User: A single histidine sits in this target, a MarR family winged helix-turn-helix transcriptional regulator from Marivivens. What does the surface around it want from a nanobody?

Target: MASPSVGELMTRFGMAAQLFQTRLEAGLAPYGLTIPQMSVLSHLVALAKPLRVTEIARAVEVGQPAVTKMLTKFENAGWVGFITSAEDRRSKAVVATDNGRKLLAEVQQSIFPTLGGFFSEWKSEDLANFSEYLKKVIQLMDDRPQTNI

Starting nanobody: QVQLVESGGGLVQAGGSLRLSCAASGRTFSLLLMGWFRQAQGKEREFVATINLDNGVTYYTNSVKGRFTISRDDATNTVYLQMNSLKPEDTAIYYCAATTEEEVFRFPLFLFYDYWGQGTQVTVSS

Predicted starting complex, target first:
Amino acid sequence: MASPSVGELMTRFGMAAQLFQTRLEAGLAPYGLTIPQMSVLSHLVALAKPLRVTEIARAVEVGQPAVTKMLTKFENAGWVGFITSAEDRRSKAVVATDNGRKLLAEVQQSIFPTLGGFFSEWKSEDLANFSEYLKKVIQLMDDRPQTNI
Amino acid sequence: QVQLVESGGGLVQAGGSLRLSCAASGRTFSLLLMGWFRQAQGKEREFVATINLDNGVTYYTNSVKGRFTISRDDATNTVYLQMNSLKPEDTAIYYCAATTEEEVFRFPLFLFYDYWGQGTQVTVSS
């Protein structure tokens, strides 16, 4: 039995990633969300603190003009709100609203069973090993500076 | 590395109460979120409650609001889940989970927890 080449591995990894993204996009479409938009909302909910546009843009690796456009959409939908500090009037911070948190939870409940179902026949040990190898790959490919502590 | 150890599970009558504990050890200063998940027989693991260790903000799944309370001990790395008015549908293996600010900041597309305990069984009889 021949071991897979690195080229074969890279091909399989790319195909798996593309298929996963396609299914995720399909699951988000009924909610009117793109993957970057879900990522922005997820950051706001998970960090549970006000974030500036610059911080959001860095986290999701999207330019500030695109983030501002997304946040305007989210504000109009009632999913986020803006806070302006008296100390820094030109710097606005963004928070998720209760409706934004409820939307994210609804999206996750709709998507997780479908995408998670692909792994339903996997042994726990195999899932753990696969997750660990994926962490290593992510670490090798991610050249972003780490945050201090 | 962070290690999580749950305790406090057991058998209880419907309407009763249990308190779960989750002790964290290791490099715990980097943790941002700790929470509880549960998995009933034949079902997917589901979110129950979370607490933000920086600001104390809590969030609960709808089915447990008003019945369950997540809390932490400020002096230790222990998180509790007080479960009141228990119902048979609360029967599950309960898992403690935790993640860091860096992990959340880097990749929060799905609510994702890096560290998991072994689980503790909660059985609610009618």
């Amino acid at each position: 039995m021949a071991s897979p080449s690195v080229g074969e591995l890279m091909t399989r990894f790319g195909m798996a990633a593309q298929l996963f993204q396609t299914r995720l996009e399909a699951g988000l479409a009924p909610y009117g969300l793109t993957i970057p938009q879900m990522s922005v909302l997820s950051h706001l909910v998970a960090l549970a603190k006000p974030l500036r546009v610059t911080e959001i843009a860095r986290a999701v690796e999207v330019g500030q003009p695109a983030v501002t456009k997304m946040l305007t959409k989210f504000e109009n939908a009632g999913w986020v709100g803006f806070i302006t500090s008296a100390e820094d009037r030109r710097s606005k911070a963004v928070v998720a609203t209760d409706n934004g948190r409820k939307l994210l939870a609804e999206v996750q409940q709709s998507i997780f069973p479908t995408l998670g179902g692909f792994f339903s026949e996997w042994k726990s040990e195999d899932l753990a090993n696969f997750s660990e190898y994926l962490k290593k790959v992510i670490q090798l490919m991610d050249d972003r500076p780490q945050t201090n502590i | 590395q962070v290690q999580l150890v749950e305790s406090g599970g057991g058998l209880v009558q419907a309407g009763g109460s249990l308190r779960l504990s989750c002790a964290a050890s290791g490099r715990t200063f980097s943790l941002l979120l700790m929470g509880w998940f549960r998995q009933a027989q034949g079902k997917e693991r589901e979110f129950v409650a979370t607490i933000n260790l920086d600001n104390g903000v809590t969030y609960y799944t709808n089915s447990v609001k008003g019945r369950f309370t997540i809390s932490r001990d400020d002096a230790t790395n222990t998180v509790y889940l007080q479960m009141n008015s228990l119902k048979p549908e609360d029967t599950a293996i309960y898992y403690c989970a935790a993640t860091t600010e860096e992990e959340v900041f880097r990749f929060p597309l799905f609510l994702f927890y890096d560290y998991w305990g072994q689980g503790t069984q909660v059985t609610v009889s009618s």

Reply: Every structure and outcome here is a computer prediction, with nothing measured. The starting nanobody, our first baseline, has no reliably predicted position on the target. Numbering is sequential along each chain, without an antibody scheme.

User: What does F105R/F107Y in CDR3 do?

Reply: Computed binding goes up, and this becomes the baseline. The nanobody now settles into place, with its Arg105 resting on target Leu47 and hydrogen bonding through its backbone to target His43, despite the like charge of target Lys49 nearby. Binder Tyr107 makes no lasting contact, but the mutations come together, so neither earns the credit alone.

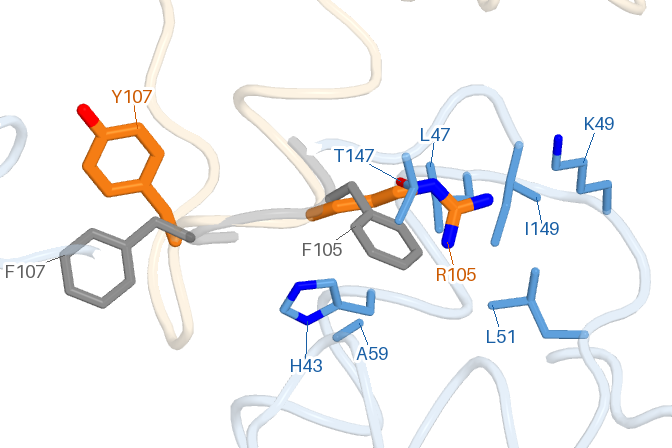
F105R/F107Y near target His43, Leu47 and Lys49, with old side chains gray, new ones orange and target residues blue. Each close-up shows one of several predicted models, with close polar atoms joined by dashes; a bond that most other predictions lack is treated as absent in the text.

User: How does Y59E/V104K fare?

Reply: Computed binding goes down sharply, so the baseline stays. Tyr59 in CDR2 lies against target Arg101, and Val104 in CDR3 against target Leu47. With both made charged, no clear binding mode remains, perhaps because lysine suits a leucine neighbor poorly.

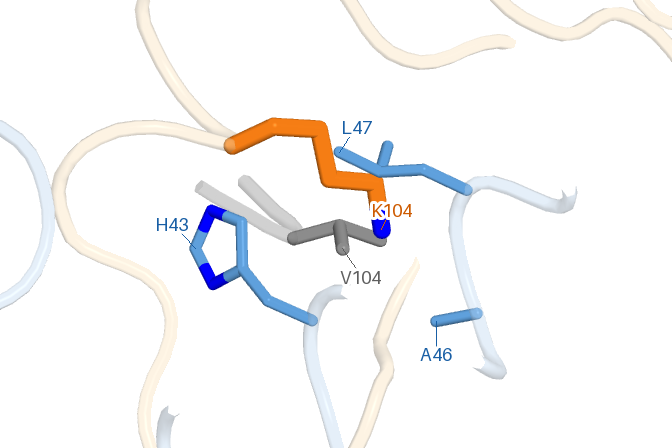
V104K beside target His43, Ala46 and Leu47.

User: And S30G/E103L?

Reply: Computed binding goes up a great deal, and both mutations join the baseline. Neither position, in CDR1 and CDR3 respectively, steadily touches the target before or after. Contacts appear elsewhere: binder Leu33 meets target Ala46, binder Asn52 hydrogen bonds to that alanine's backbone, and framework Glu44 meets target Pro113. Altered loop shape could be responsible, though the contacts do not show how.

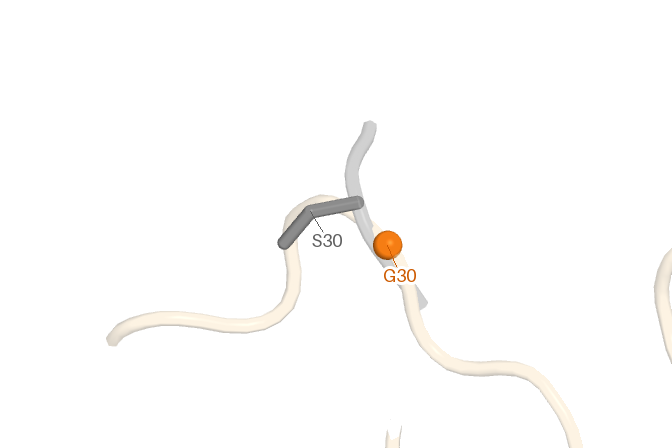
S30G, with no target residue near enough to draw.

User: What about V57L/R106E?

Reply: Computed binding falls steeply, and the pair is dropped. In the baseline, Val57 in CDR2 touches target Ala48, while Arg106 in CDR3 forms a salt bridge with target Asp142 and hydrogen bonds with target Arg144. The variant has no dependable placement, plausibly because glutamate would repel the aspartate.

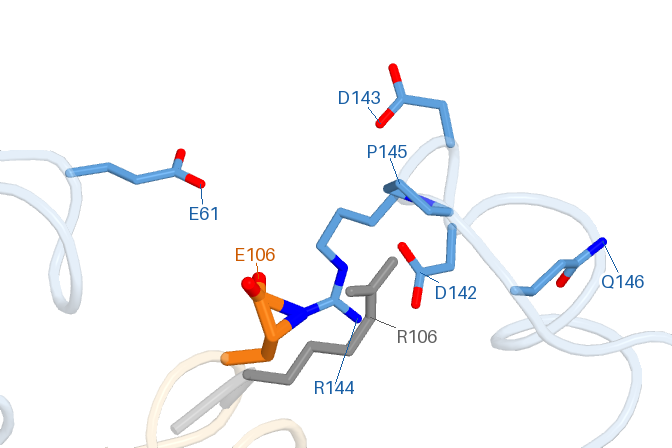
R106E near target Asp142, Arg144 and Gln146.

User: What happens with E101L/V104W?

Reply: It sends computed binding far down, leaving the baseline in place. Binder Glu101 only grazes target Leu47 and Lys49, but binder Val104 nestles against target Ala46 and Leu47, its backbone bonded to His43. The variant fails to dock convincingly, and tryptophan may be too large for that spot.

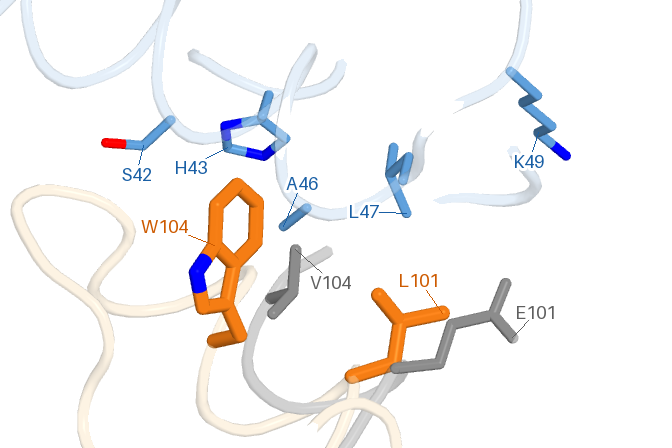
E101L/V104W near target His43, Ala46, Leu47 and Lys49.

User: How does the round with V104T/R106L go?

Reply: Computed binding goes down heavily, and neither mutation is kept. Threonine is about valine's size but brings a hydroxyl to target Ala46 and Leu47, while leucine cannot form the salt bridge with target Asp142. Either could explain why the complex becomes uncertain.

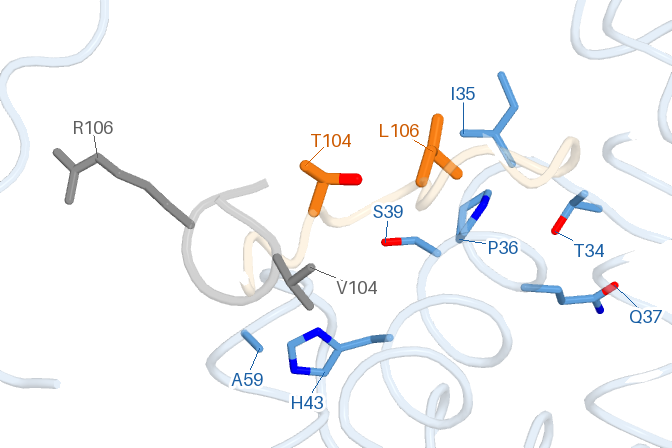
V104T/R106L laid onto the baseline's pose, near target Ser39, His43 and Ala59.

User: What does Y59E/F112Y give?

Reply: A large drop in computed binding, so the baseline holds. Binder Glu59 gains a salt bridge with target Arg101 in place of tyrosine's packing on Arg101 and Lys102. The binder's Phe112 touches the target's own Phe112, a contact tyrosine does not maintain. Binder Leu33 and Glu44 also lose their packing, and binder Leu111 its backbone bond to target Gln108. A new charge pair apparently cannot repay all that.

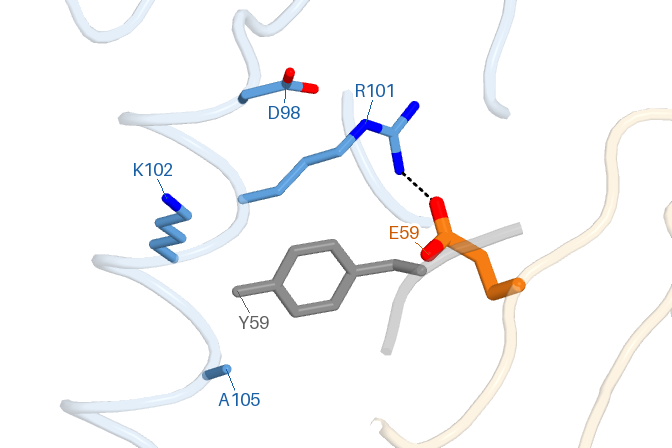
Y59E beside target Asp98, Arg101 and Lys102.

User: And F110W/F112Y?

Reply: Computed binding ends up far below the baseline, which stays. Binder Phe110 fits against target Ser42, Ala46 and Leu104, with backbone hydrogen bonds to Ser42 and Gln108. Tryptophan loses those bonds and lies instead against target Leu24, Met38, Gln108 and Phe112, while binder Tyr112 again finds no steady partner. Binder Arg105 gains contacts, but Glu44, Arg106 and Tyr107 lose some, suggesting that the loop sits differently.

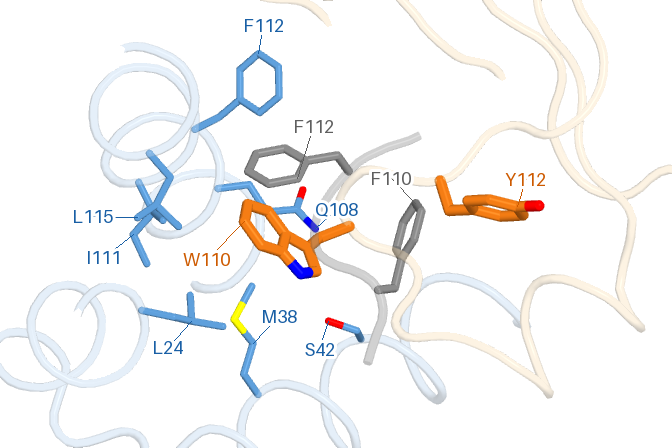
F110W/F112Y among target Leu24, Met38, Gln108 and Phe112.

User: What comes of R105P/Y107T?

Reply: Computed binding goes down sharply, and the pair is discarded. In this baseline, binder Arg105 leans on target Leu47, and binder Tyr107 lies against target Ile138 and Asp142, hydrogen bonding to the latter. The variant has no settled position. Proline may constrain the loop, and threonine probably lacks the reach.

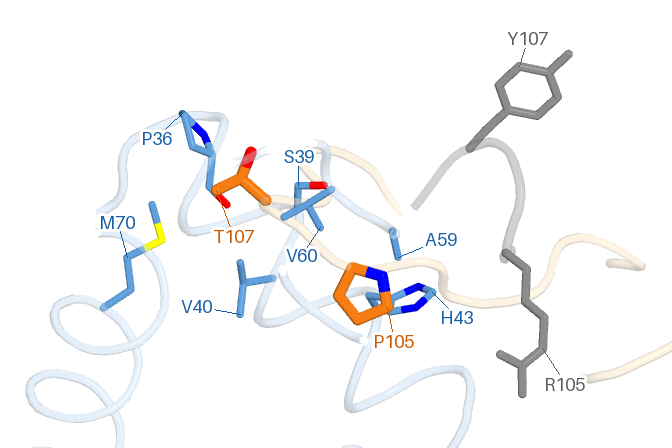
R105P/Y107T laid onto the baseline's pose, near target Ser39, His43 and Val60.

User: How about L32M/Y107K?

Reply: This lowers computed binding greatly, so nothing carries forward. Leu32 in CDR1 normally touches target Leu47, and lysine at binder position 107 removes the ring that covers target Ile138. Although lysine could in principle pair with target Asp142, no credible complex emerges.

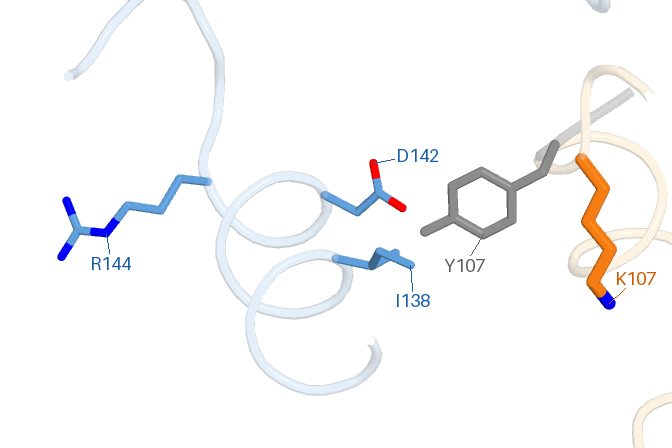
Y107K near target Ile138, Asp142 and Arg144.

User: What does R105S/L109N do?

Reply: Computed binding goes a long way down, and the baseline is unchanged. Binder Ser105 gives up arginine's contact with target Leu47 and merely brushes His43 and Ala59. Binder Leu109 sits against target Met38 and Ser39, which asparagine hardly reaches. Both polar replacements seem to leave the interface more loosely packed.

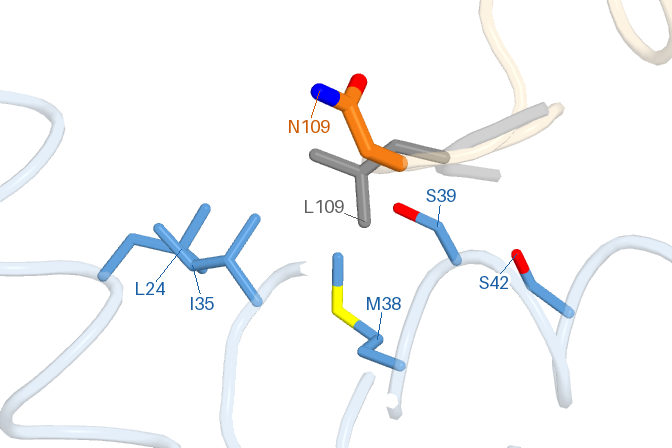
L109N beside target Ile35, Met38 and Ser39.

User: And N52Y/V57W in CDR2?

Reply: Computed binding drops steeply, and both are set aside. Binder Asn52 hydrogen bonds to the backbone of target Ala46 and Leu47 and, like binder Val57, touches target Ala48. Large rings may crowd this close approach, as the variant cannot be placed reliably.

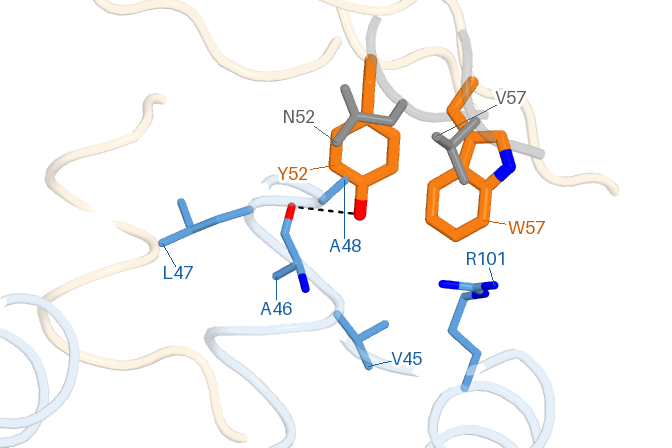
N52Y/V57W near target Ala46, Leu47 and Ala48.

User: Where does L33F/R106P lead?

Reply: To much lower computed binding, so the baseline stands. Phenylalanine adds bulk where binder Leu33 meets target Ala46. Proline removes both the charge that pairs with target Asp142 and a backbone NH near target Arg144. Either change might account for the lack of a defined complex.

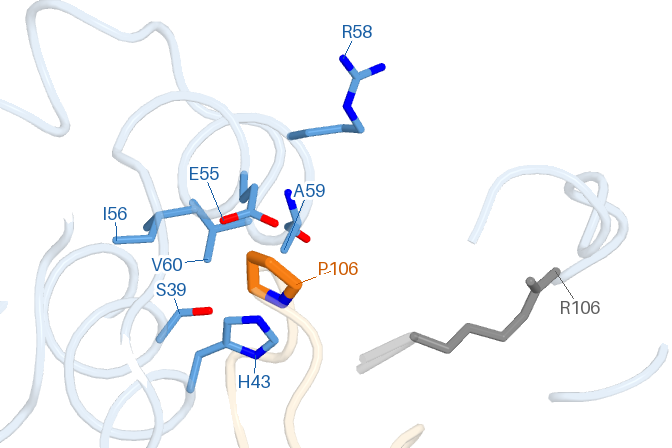
R106P laid onto the baseline's pose, near target His43, Ala59 and Val60.

User: What about the round with N55I/E102T?

Reply: Computed binding goes down by a wide margin, and neither is adopted. Asn55 in CDR2 hydrogen bonds to the backbone of target Ala48, whereas binder Glu102 just skims target Gln146. The docking becomes uncertain, possibly because isoleucine's side chain cannot make that bond.

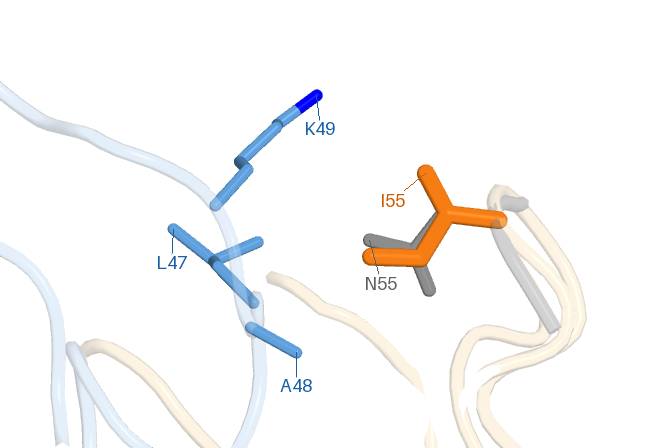
N55I laid onto the baseline's pose, near target Leu47, Ala48 and Lys49.

User: How does N55H/L111K do?

Reply: It pulls computed binding far down, and the baseline remains. Histidine changes the hydrogen bonding geometry offered to target Ala48. Binder Leu111 rests on target Phe20 and Leu24, a greasy patch where burying lysine's charge is probably costly. No clear binding mode survives.

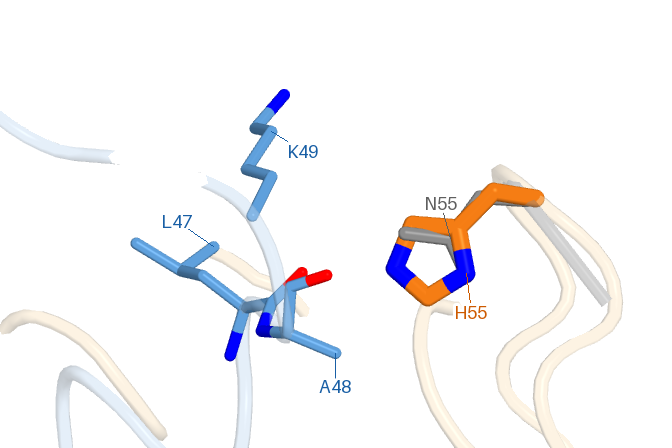
N55H laid onto the baseline's pose, near target Leu47, Ala48 and Lys49.

User: And R105L/Y107F?

Reply: Computed binding goes down sharply, and the pair is not kept. Leucine removes the like charge near target Lys49, and phenylalanine keeps a ring for target Ile138, yet the nanobody no longer finds a definite position. Losing the tyrosine hydroxyl's bond to target Asp142 may matter, but this round cannot separate that from losing the arginine.

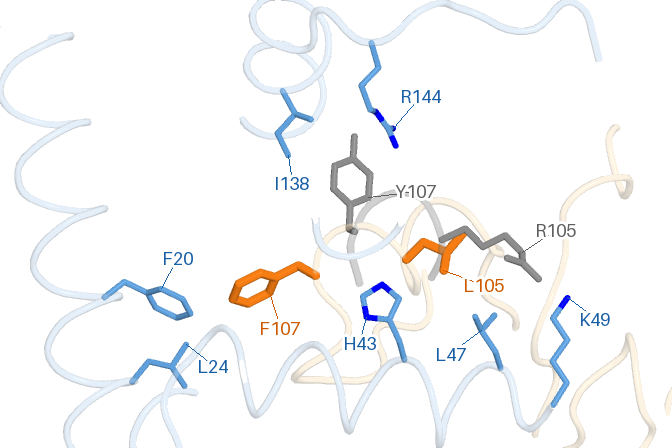
R105L/Y107F near target Leu47, Lys49 and Ile138.

User: Which design is best overall?

Reply: The one carrying S30G/E103L/F105R/F107Y, with a confidently modelled interface and computed binding far above the start.

Its sequence: QVQLVESGGGLVQAGGSLRLSCAASGRTFGLLLMGWFRQAQGKEREFVATINLDNGVTYYTNSVKGRFTISRDDATNTVYLQMNSLKPEDTAIYYCAATTEELVRRYPLFLFYDYWGQGTQVTVSS

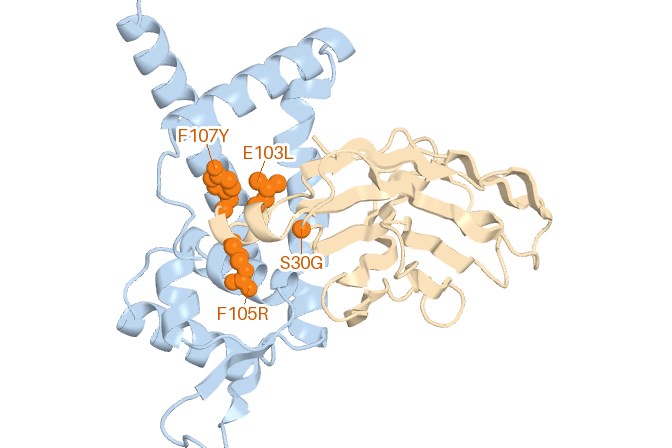
The whole final complex, with the target pale blue, the binder pale orange and side chains that differ from the start as orange spheres.

User: So what does this target want from a binder?

Reply: The predictions favor a largely hydrophobic CDR3 laid across the target's helices. Binder Val104 supplies a compact nonpolar side chain at target Ala46 and Leu47. Binder Pro108, Leu109, Phe110, Leu111 and Phe112 cover target His43, Met38, Leu104, Phe20 and Phe112 respectively, while the loop's backbone hydrogen bonds to target Ser42, His43 and Gln108. At target Asp142, the favored partners are the positive charge of binder Arg106 and the hydroxyl-bearing ring of Tyr107.

Around target Ala46 to Ala48, the predictions prefer modest side chains: binder Leu32, Leu33 and Val57 for packing, and Asn52 and Asn55 for hydrogen bonds to the target's backbone. They also favor keeping binder Arg105, along with Gly30 and Leu103, although that pair makes no steady contact.

They disfavor extra bulk at snug positions, charged or polar replacements for nonpolar packing residues, and removal of the partners of target Asp142. Because every round pairs its mutations, each single-position preference remains an inference.